# Designing a nanobody against an Acetobacteraceae acyl dehydratase

Target acyl dehydratase: MMRDDALPEVSLLVDRAAILAYAAITDDFNPLHVDEAFAAGTPYGRPIAHGMLSLNLVWQSLRRAFGDAVPIALEVRFVRPVLQDTRVTAGGRRRAGDDGYEVWVRDAEGQDVIRGLAWPGVGGGRDA

Starting nanobody, numbered sequentially along the chain: EVQLVESGGGLVRAGGSLRLSCAASLRTSDDRIVYYGWFRQDPGKEREFVAAIDWSDGSTSYPDSVKGRFTISKDNARNAVYLQMNNLKPEDTAVYYCAVLVVSRATGEVDDYWGQGTQVTVSS

Structure prediction before any mutation:
Amino acid sequence: MMRDDALPEVSLLVDRAAILAYAAITDDFNPLHVDEAFAAGTPYGRPIAHGMLSLNLVWQSLRRAFGDAVPIALEVRFVRPVLQDTRVTAGGRRRAGDDGYEVWVRDAEGQDVIRGLAWPGVGGGRDA
Amino acid sequence: EVQLVESGGGLVRAGGSLRLSCAASLRTSDDRIVYYGWFRQDPGKEREFVAAIDWSDGSTSYPDSVKGRFTISKDNARNAVYLQMNNLKPEDTAVYYCAVLVVSRATGEVDDYWGQGTQVTVSS
């Protein structure tokens, strides 16, 4: 149980090896993720990570805070891509006035990649 | 559903030329970037980028391996792209795939659509 407002931070350097490993696991080899020559000609200039790579960091932060057994309702928006060779950090804080948490993934410049809300202990996961 | 059909492959001698075609049915919107591209792959090798065109502004991109020899172009009315391949070399031998990549301008989320491929064989 967290006494602080803050969730544990989880960071990842999203290098080429990390992207290629994720591509292999998911069988998602979209050229925007894996092809450096193609990506160089786009406005991004470099490959971008799969969006779910960043979302997994949010789940890791939440599980470090609350453990595996606590159900958590999570709502997120992807708001910015993660360029290859960028460090990203998942974190969050308790919201004022309720039991929910703001959650995020931020790049090295502090810009949001993911914005979201999490409610630990909500939605016990079953219907009648 | 996006359907992509490539044509124009075949056998050609080194120094020769081929023209590949790809027709697609895809609606565009201004909140997305749409690339048409050509990629190639030999058995046992990684897929290689060959040419791309941004559908909205017509800008093109090529890797150094084909720059100056290959030209991608588009036909808006037919929703089609072409790859003119000149001065072909044995190392250009591959299955060539047409692809459409649809990218969200804001988030970078992507969809990709691929054709079945057309064989290009360059004999020495």

All structures and binding effects here come from computation, not measurement.

## Trial 1

Q: The starting design is the first template for mutation. Its A52 (CDR2) rests on the target's F38, and its L101 (CDR3) on P31 and F38. True or false: with A to M at position 52 and L to I at position 101, predicted binding weakens.

A: False; it improves greatly, and this becomes the template. I101 keeps the same partners, while M52 also reaches the target's G41. Fuller coverage of this nonpolar helical patch may help, though neither mutation can be credited alone.

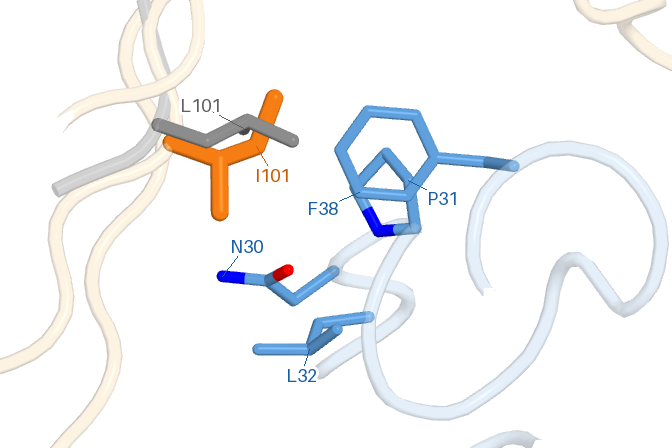
L to I at position 101 beside target P31, L32 and F38, with the old side chain gray, the new one orange and target residues blue. Throughout, dashed lines are the polar contacts of just the one model drawn; the discussion ignores those that don't recur across predictions.

## Trial 2

Q: The binder's V103 (CDR3) grazes the target's L32 and Y44. Would V to I at position 103 be expected to raise or lower binding?

A: Lower it, and sharply, so the template stays. No reliable binding arrangement emerges. Isoleucine is just one carbon larger, which suggests little spare room here.

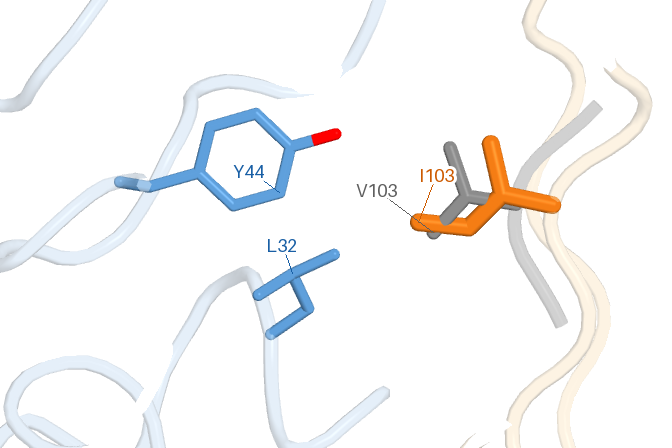
V to I at position 103, overlaid on the template's pose, near target L32 and Y44.

## Trial 3

Q: The binder's V110 (CDR3) lies against the target's N30, L32 and H33. Is V to M at position 110 predicted to make binding worse?

A: Yes, much worse, and V110 stays. The variant cannot be placed with confidence. Compact, branched valine probably fits where a long, flexible chain does not.

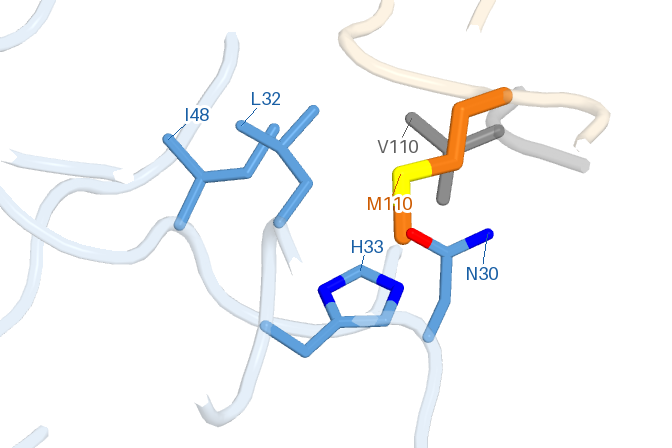
V to M at position 110 near target N30, L32 and H33.

## Trial 4

Q: The binder's Y35 (CDR1) covers the target's F38, T42 and P43, and its T107 (CDR3) brushes F78. With Y to K at position 35 and T to Q at position 107, is the modelled binding worse than the template's?

A: Yes, far worse, and the pair is dropped. The docking becomes uncertain. Replacing a well-packed ring with a charged chain is a plausible cause, but this trial cannot separate the mutations.

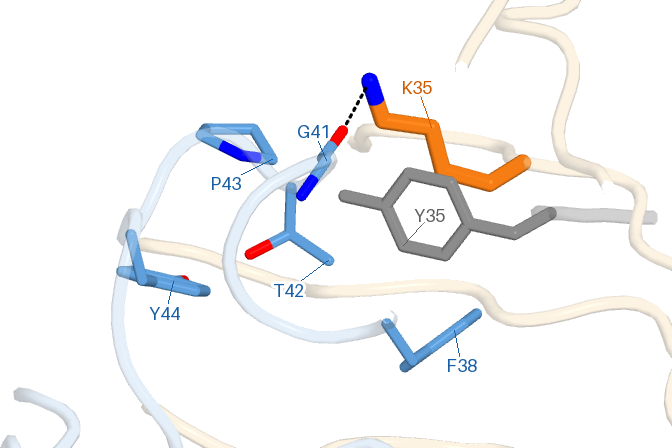
Y to K at position 35 near target F38, T42 and P43.

## Trial 5

Q: Besides Y35 on the target's F38, T42 and P43, the binder has A106 (CDR3) lightly touching F78. True or false: Y to T at position 35 with A to V at position 106 weakens predicted binding.

A: True, by a wide margin; the template stands. The binder docks differently, with T35 hydrogen-bonding to the target's Y44 and V106 still only skimming F78. One hydrogen bond may be poor compensation for a ring's broad contact.

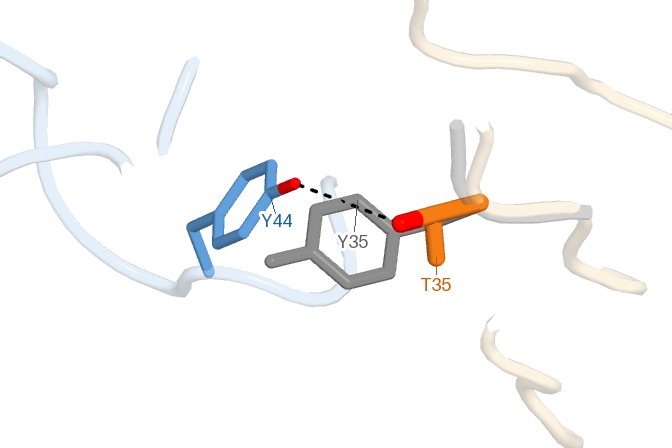
Y to T at position 35 near target Y44, with the template overlaid on the variant's pose.

## Trial 6

Q: The binder's V103 grazes the target's L32 and Y44. Its D112 (CDR3) touches N30 and sits near the target's D28, another negative charge. Should V to I at position 103 with D to Y at position 112 raise or lower predicted binding?

A: Lower it greatly, so neither is kept. No dependable pose appears. I103 was already this damaging alone, so all we learn is that Y112 does not rescue it.

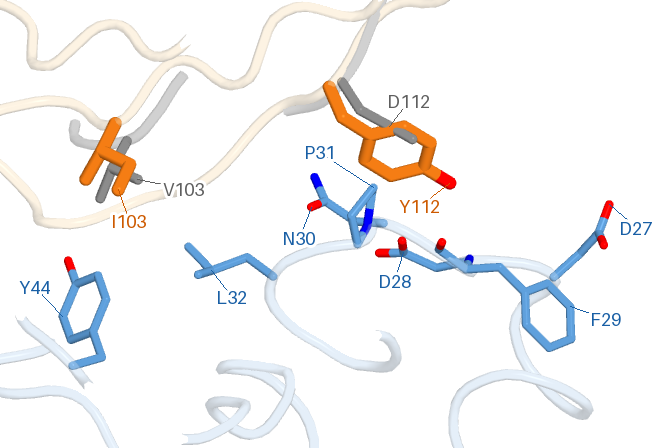
D to Y at position 112 and V to I at position 103, overlaid on the template's pose, near target D28, N30, L32 and Y44.

## Trial 7

Q: Is Y to D at position 35, replacing the binder's ring on the target's F38, T42 and P43, expected to worsen binding?

A: Yes, severely, and Y35 stays. The complex has no convincing arrangement. This single mutation shows that the position matters: short, charged aspartate probably cannot cover the surface that tyrosine does.

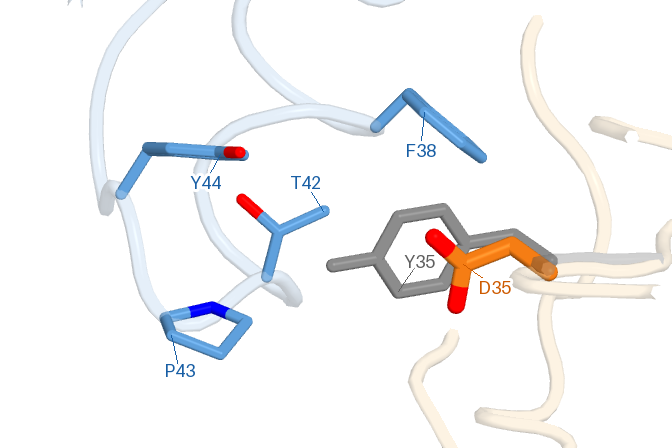
Y to D at position 35, overlaid on the template's pose, near target F38, T42 and P43.

## Trial 8

Q: The binder's V110 contacts the target's N30, L32 and H33, while its D112 touches N30 near D28. With V to T at position 110 and D to Y at position 112, is predicted binding worse than the template's?

A: Yes, far worse, and both are discarded. The variant's placement is unreliable. Threonine resembles valine in shape but brings a polar hydroxyl toward the target's L32, and tyrosine adds bulk. Either could be responsible.

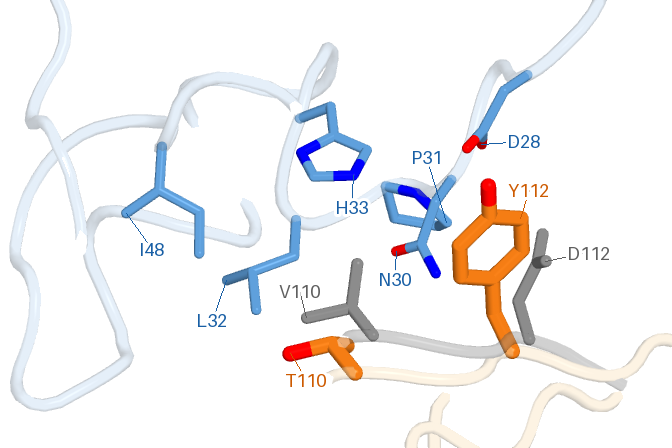
D to Y at position 112 and V to T at position 110, overlaid on the template's pose, near target D28, N30, L32 and H33.

## Trial 9

Q: The binder's S61 (CDR2) just reaches the target's G41, and its Y35 lies on F38, T42 and P43. True or false: Y to Q at position 35 with S to A at position 61 weakens computed binding.

A: True, substantially, so the template is unchanged. No trustworthy pose is found. Glutamine is neutral but lacks a ring, and the earlier results make it the likelier cause.

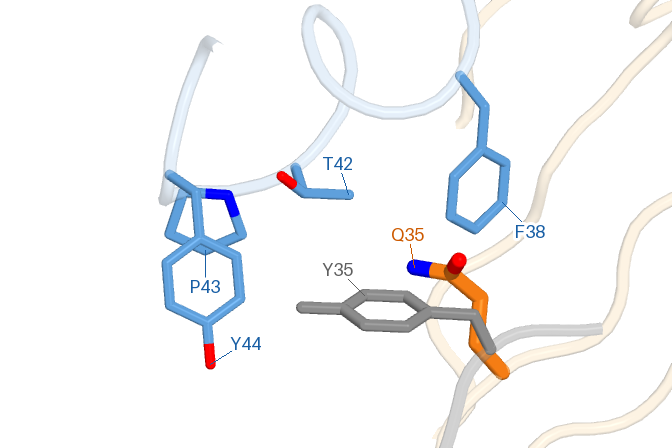
Y to Q at position 35, overlaid on the template's pose, near target F38, T42 and P43.

## Trial 10

Q: The binder's I33 (CDR1) brushes the target's Y44, and its I101 sits on P31 and F38. Would I to E at position 33 with I to M at position 101 be expected to raise or lower binding?

A: Neither; it is about unchanged, and the template stays. E33 lies against the target's Y44 and hydrogen-bonds to it, while M101 adds L32 to its partners. The costs of burying a charge or ordering flexible chains may offset these contacts.

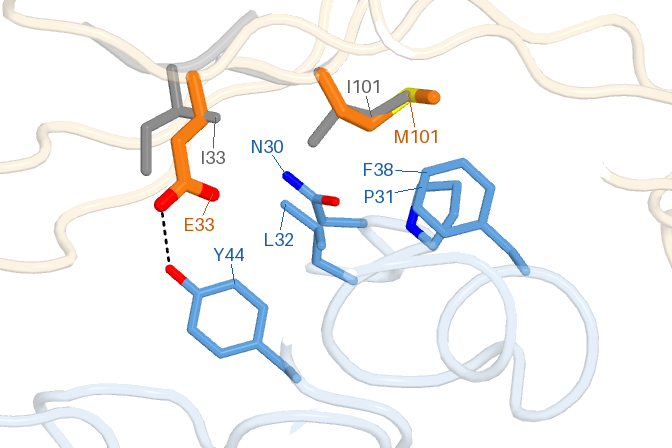
I to M at position 101 and I to E at position 33 near target P31, L32, F38 and Y44.

## Trial 11

Q: The binder's T107 makes only glancing contact with the target's F78. Is T to Q at position 107, on its own, predicted to bind worse?

A: No, better, and it becomes the template. Q107 still only brushes F78, so the contacts do not explain the gain. The result does point to K35 as the problem in trial 4.

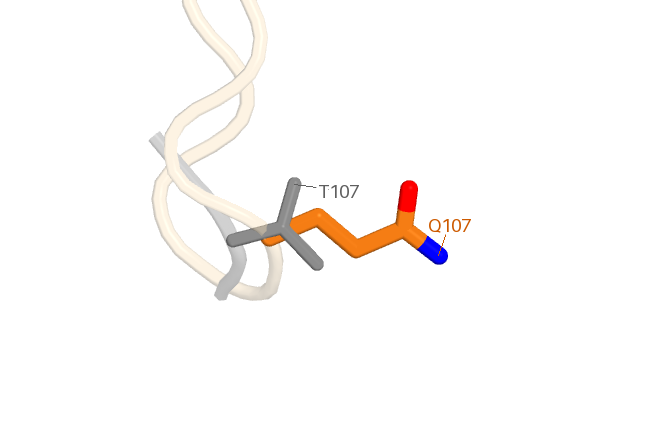
T to Q at position 107, with no target residue close enough to be drawn.

## Trial 12

Q: The binder's D112 touches the target's N30 and P31, close to the like-charged D28. With D to H at position 112, is modelled binding worse than the template's?

A: Yes, worse, so D112 stays. H112 keeps both contacts, removes the like-charge pairing and hydrogen-bonds to N30, while the binder's I101 gains the target's L32. These apparent improvements leave the loss unexplained.

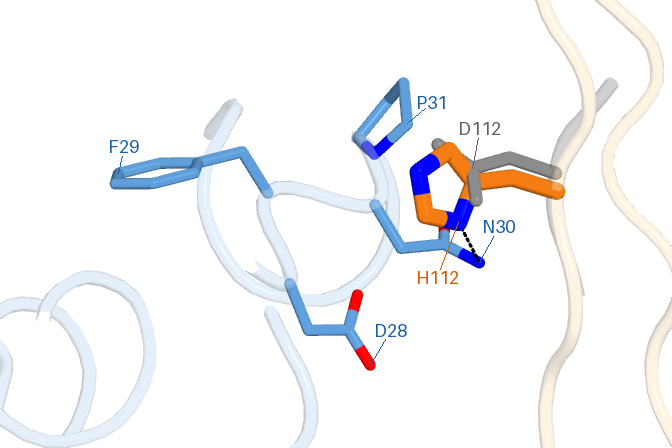
D to H at position 112 near target D28, N30 and P31.

## Trial 13

Q: In this template, the binder's Y35 rests on the target's F38 and T42, and its V103 grazes L32 and Y44. True or false: Y to F at position 35 with V to M at position 103 weakens predicted binding.

A: True, and heavily; neither is kept. The pose shifts: F35 moves to the target's Y44, M103 to F78, V79 and R80, and I101 picks up L32. The lost hydroxyl may matter, or methionine may be too large at 103, as isoleucine seemed to be.

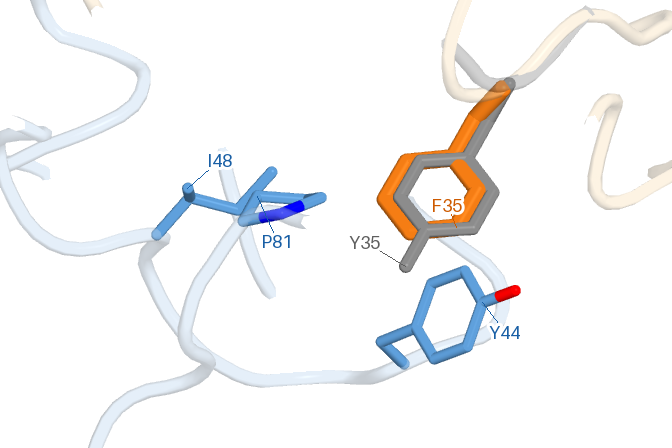
Y to F at position 35 near target Y44, I48 and P81, with the template overlaid on the variant's pose.

## Trial 14

Q: The binder's I33 skims the target's Y44, and its G108 (CDR3) has no consistent target contact. Should I to D at position 33 with G to F at position 108 raise or lower predicted binding?

A: Raise it, and both enter the template. D33 still only skims Y44, but F108 settles on the target's V79, R80 and P81. The binder's Q107 now hydrogen-bonds to the backbone of F78, and its Y35 regains P43. The new ring probably helps by covering a target loop that glycine could not reach.

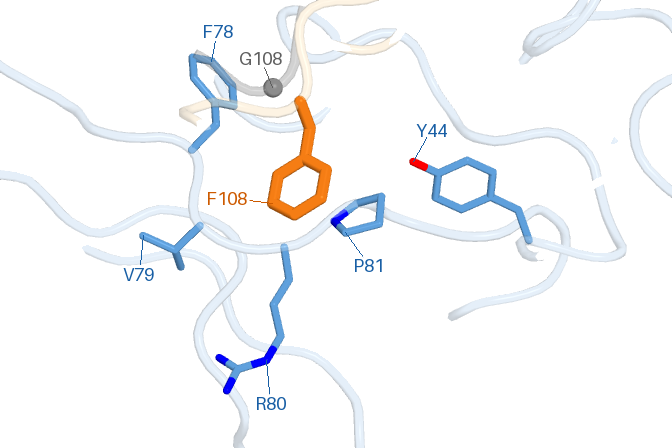
G to F at position 108 near target V79, R80 and P81.

## Trial 15

Q: The binder's F108 lies on the target's V79, R80 and P81. Is F to S at position 108 expected to make binding worse?

A: Yes, worse, so F108 stays. Small, polar serine holds no lasting contact, and the binder's Q107 loses its hydrogen bond to the target's F78. This isolates a contribution from the ring, which may also steady its neighbor.

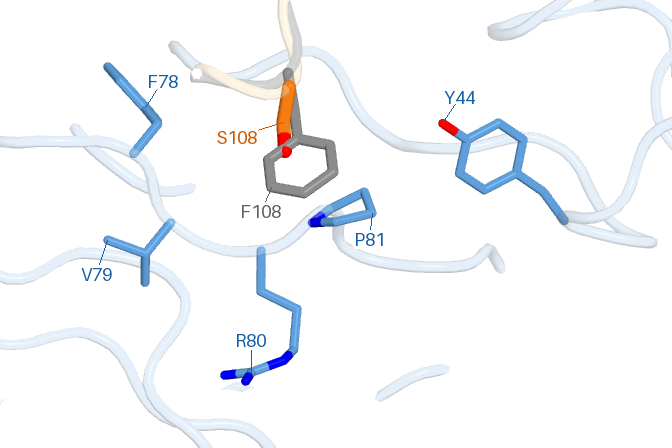
F to S at position 108 near target V79, R80 and P81.

## Trial 16

Q: With F to M at position 108, again replacing the binder's ring on the target's V79, R80 and P81, is computed binding worse than the template's?

A: No, they are comparable, and the template is retained. M108 lies against the target's F78, R80 and P81, and I101 gains L32. Nonpolar bulk seems sufficient here, even without a ring.

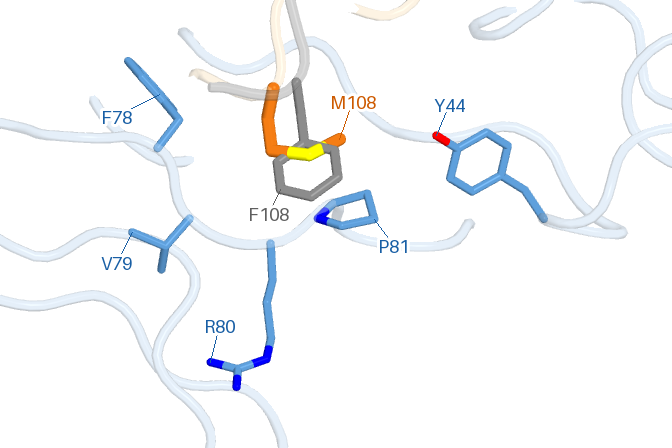
F to M at position 108 near target F78, R80 and P81.

## Trial 17

Q: The binder's F108 covers the target's V79, R80 and P81, and its D111 (CDR3) hydrogen-bonds to N30 through its own backbone. True or false: F to G at position 108 with D to F at position 111 weakens predicted binding.

A: True, and the template stands. F111 keeps the backbone bond, but G108 loses hold of the target's loop and Q107's hydrogen bond disappears. The resemblance to trial 15 suggests that position 108 is responsible.

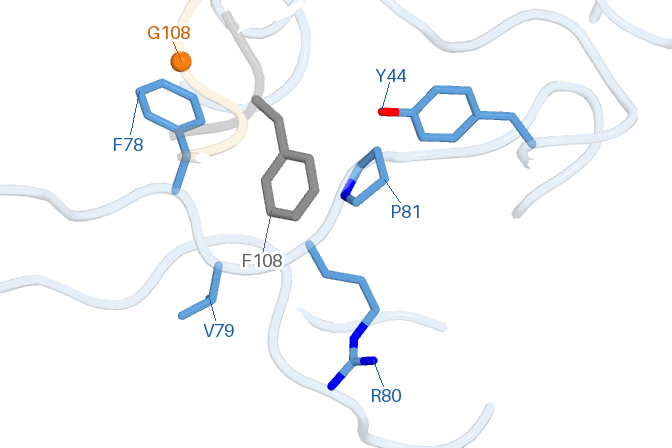
F to G at position 108 near target V79, R80 and P81.

## What the predictions favor

The best design comes from trial 14 and is predicted to bind far better than the start, with a confidently modelled interface. It carries D33, M52, I101, Q107 and F108.

Final nanobody: EVQLVESGGGLVRAGGSLRLSCAASLRTSDDRDVYYGWFRQDPGKEREFVAMIDWSDGSTSYPDSVKGRFTISKDNARNAVYLQMNNLKPEDTAVYYCAVIVVSRAQFEVDDYWGQGTQVTVSS

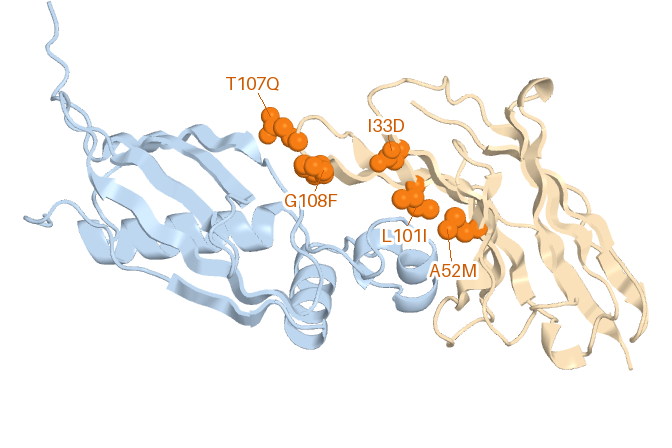
The final complex, with the target pale blue, the binder pale orange and side chains that differ from the start as orange spheres.

The predictions favor nonpolar and aromatic coverage of the target's P31 and F38, supplied by the binder's Y35, M52 and I101 and the unvaried framework residues F39, F49 and W114. They favor tyrosine at binder position 35, and compact valines at 103 and 110 against the target's Y44, L32 and H33.

At the target's V79 to P81 loop, they favor a large nonpolar side chain, F or M, at binder position 108, with Q107 bonding to the backbone of F78. The binder's R47 and D111 add hydrogen bonds to the target's F29 and N30. Binder position 33 appears tolerant of acidic residues.

The predictions argue against replacing the binder's Y35, enlarging V103 or V110, or shrinking residue 108. They also favor keeping D112 despite the target's nearby D28, since no variant that replaced it did better.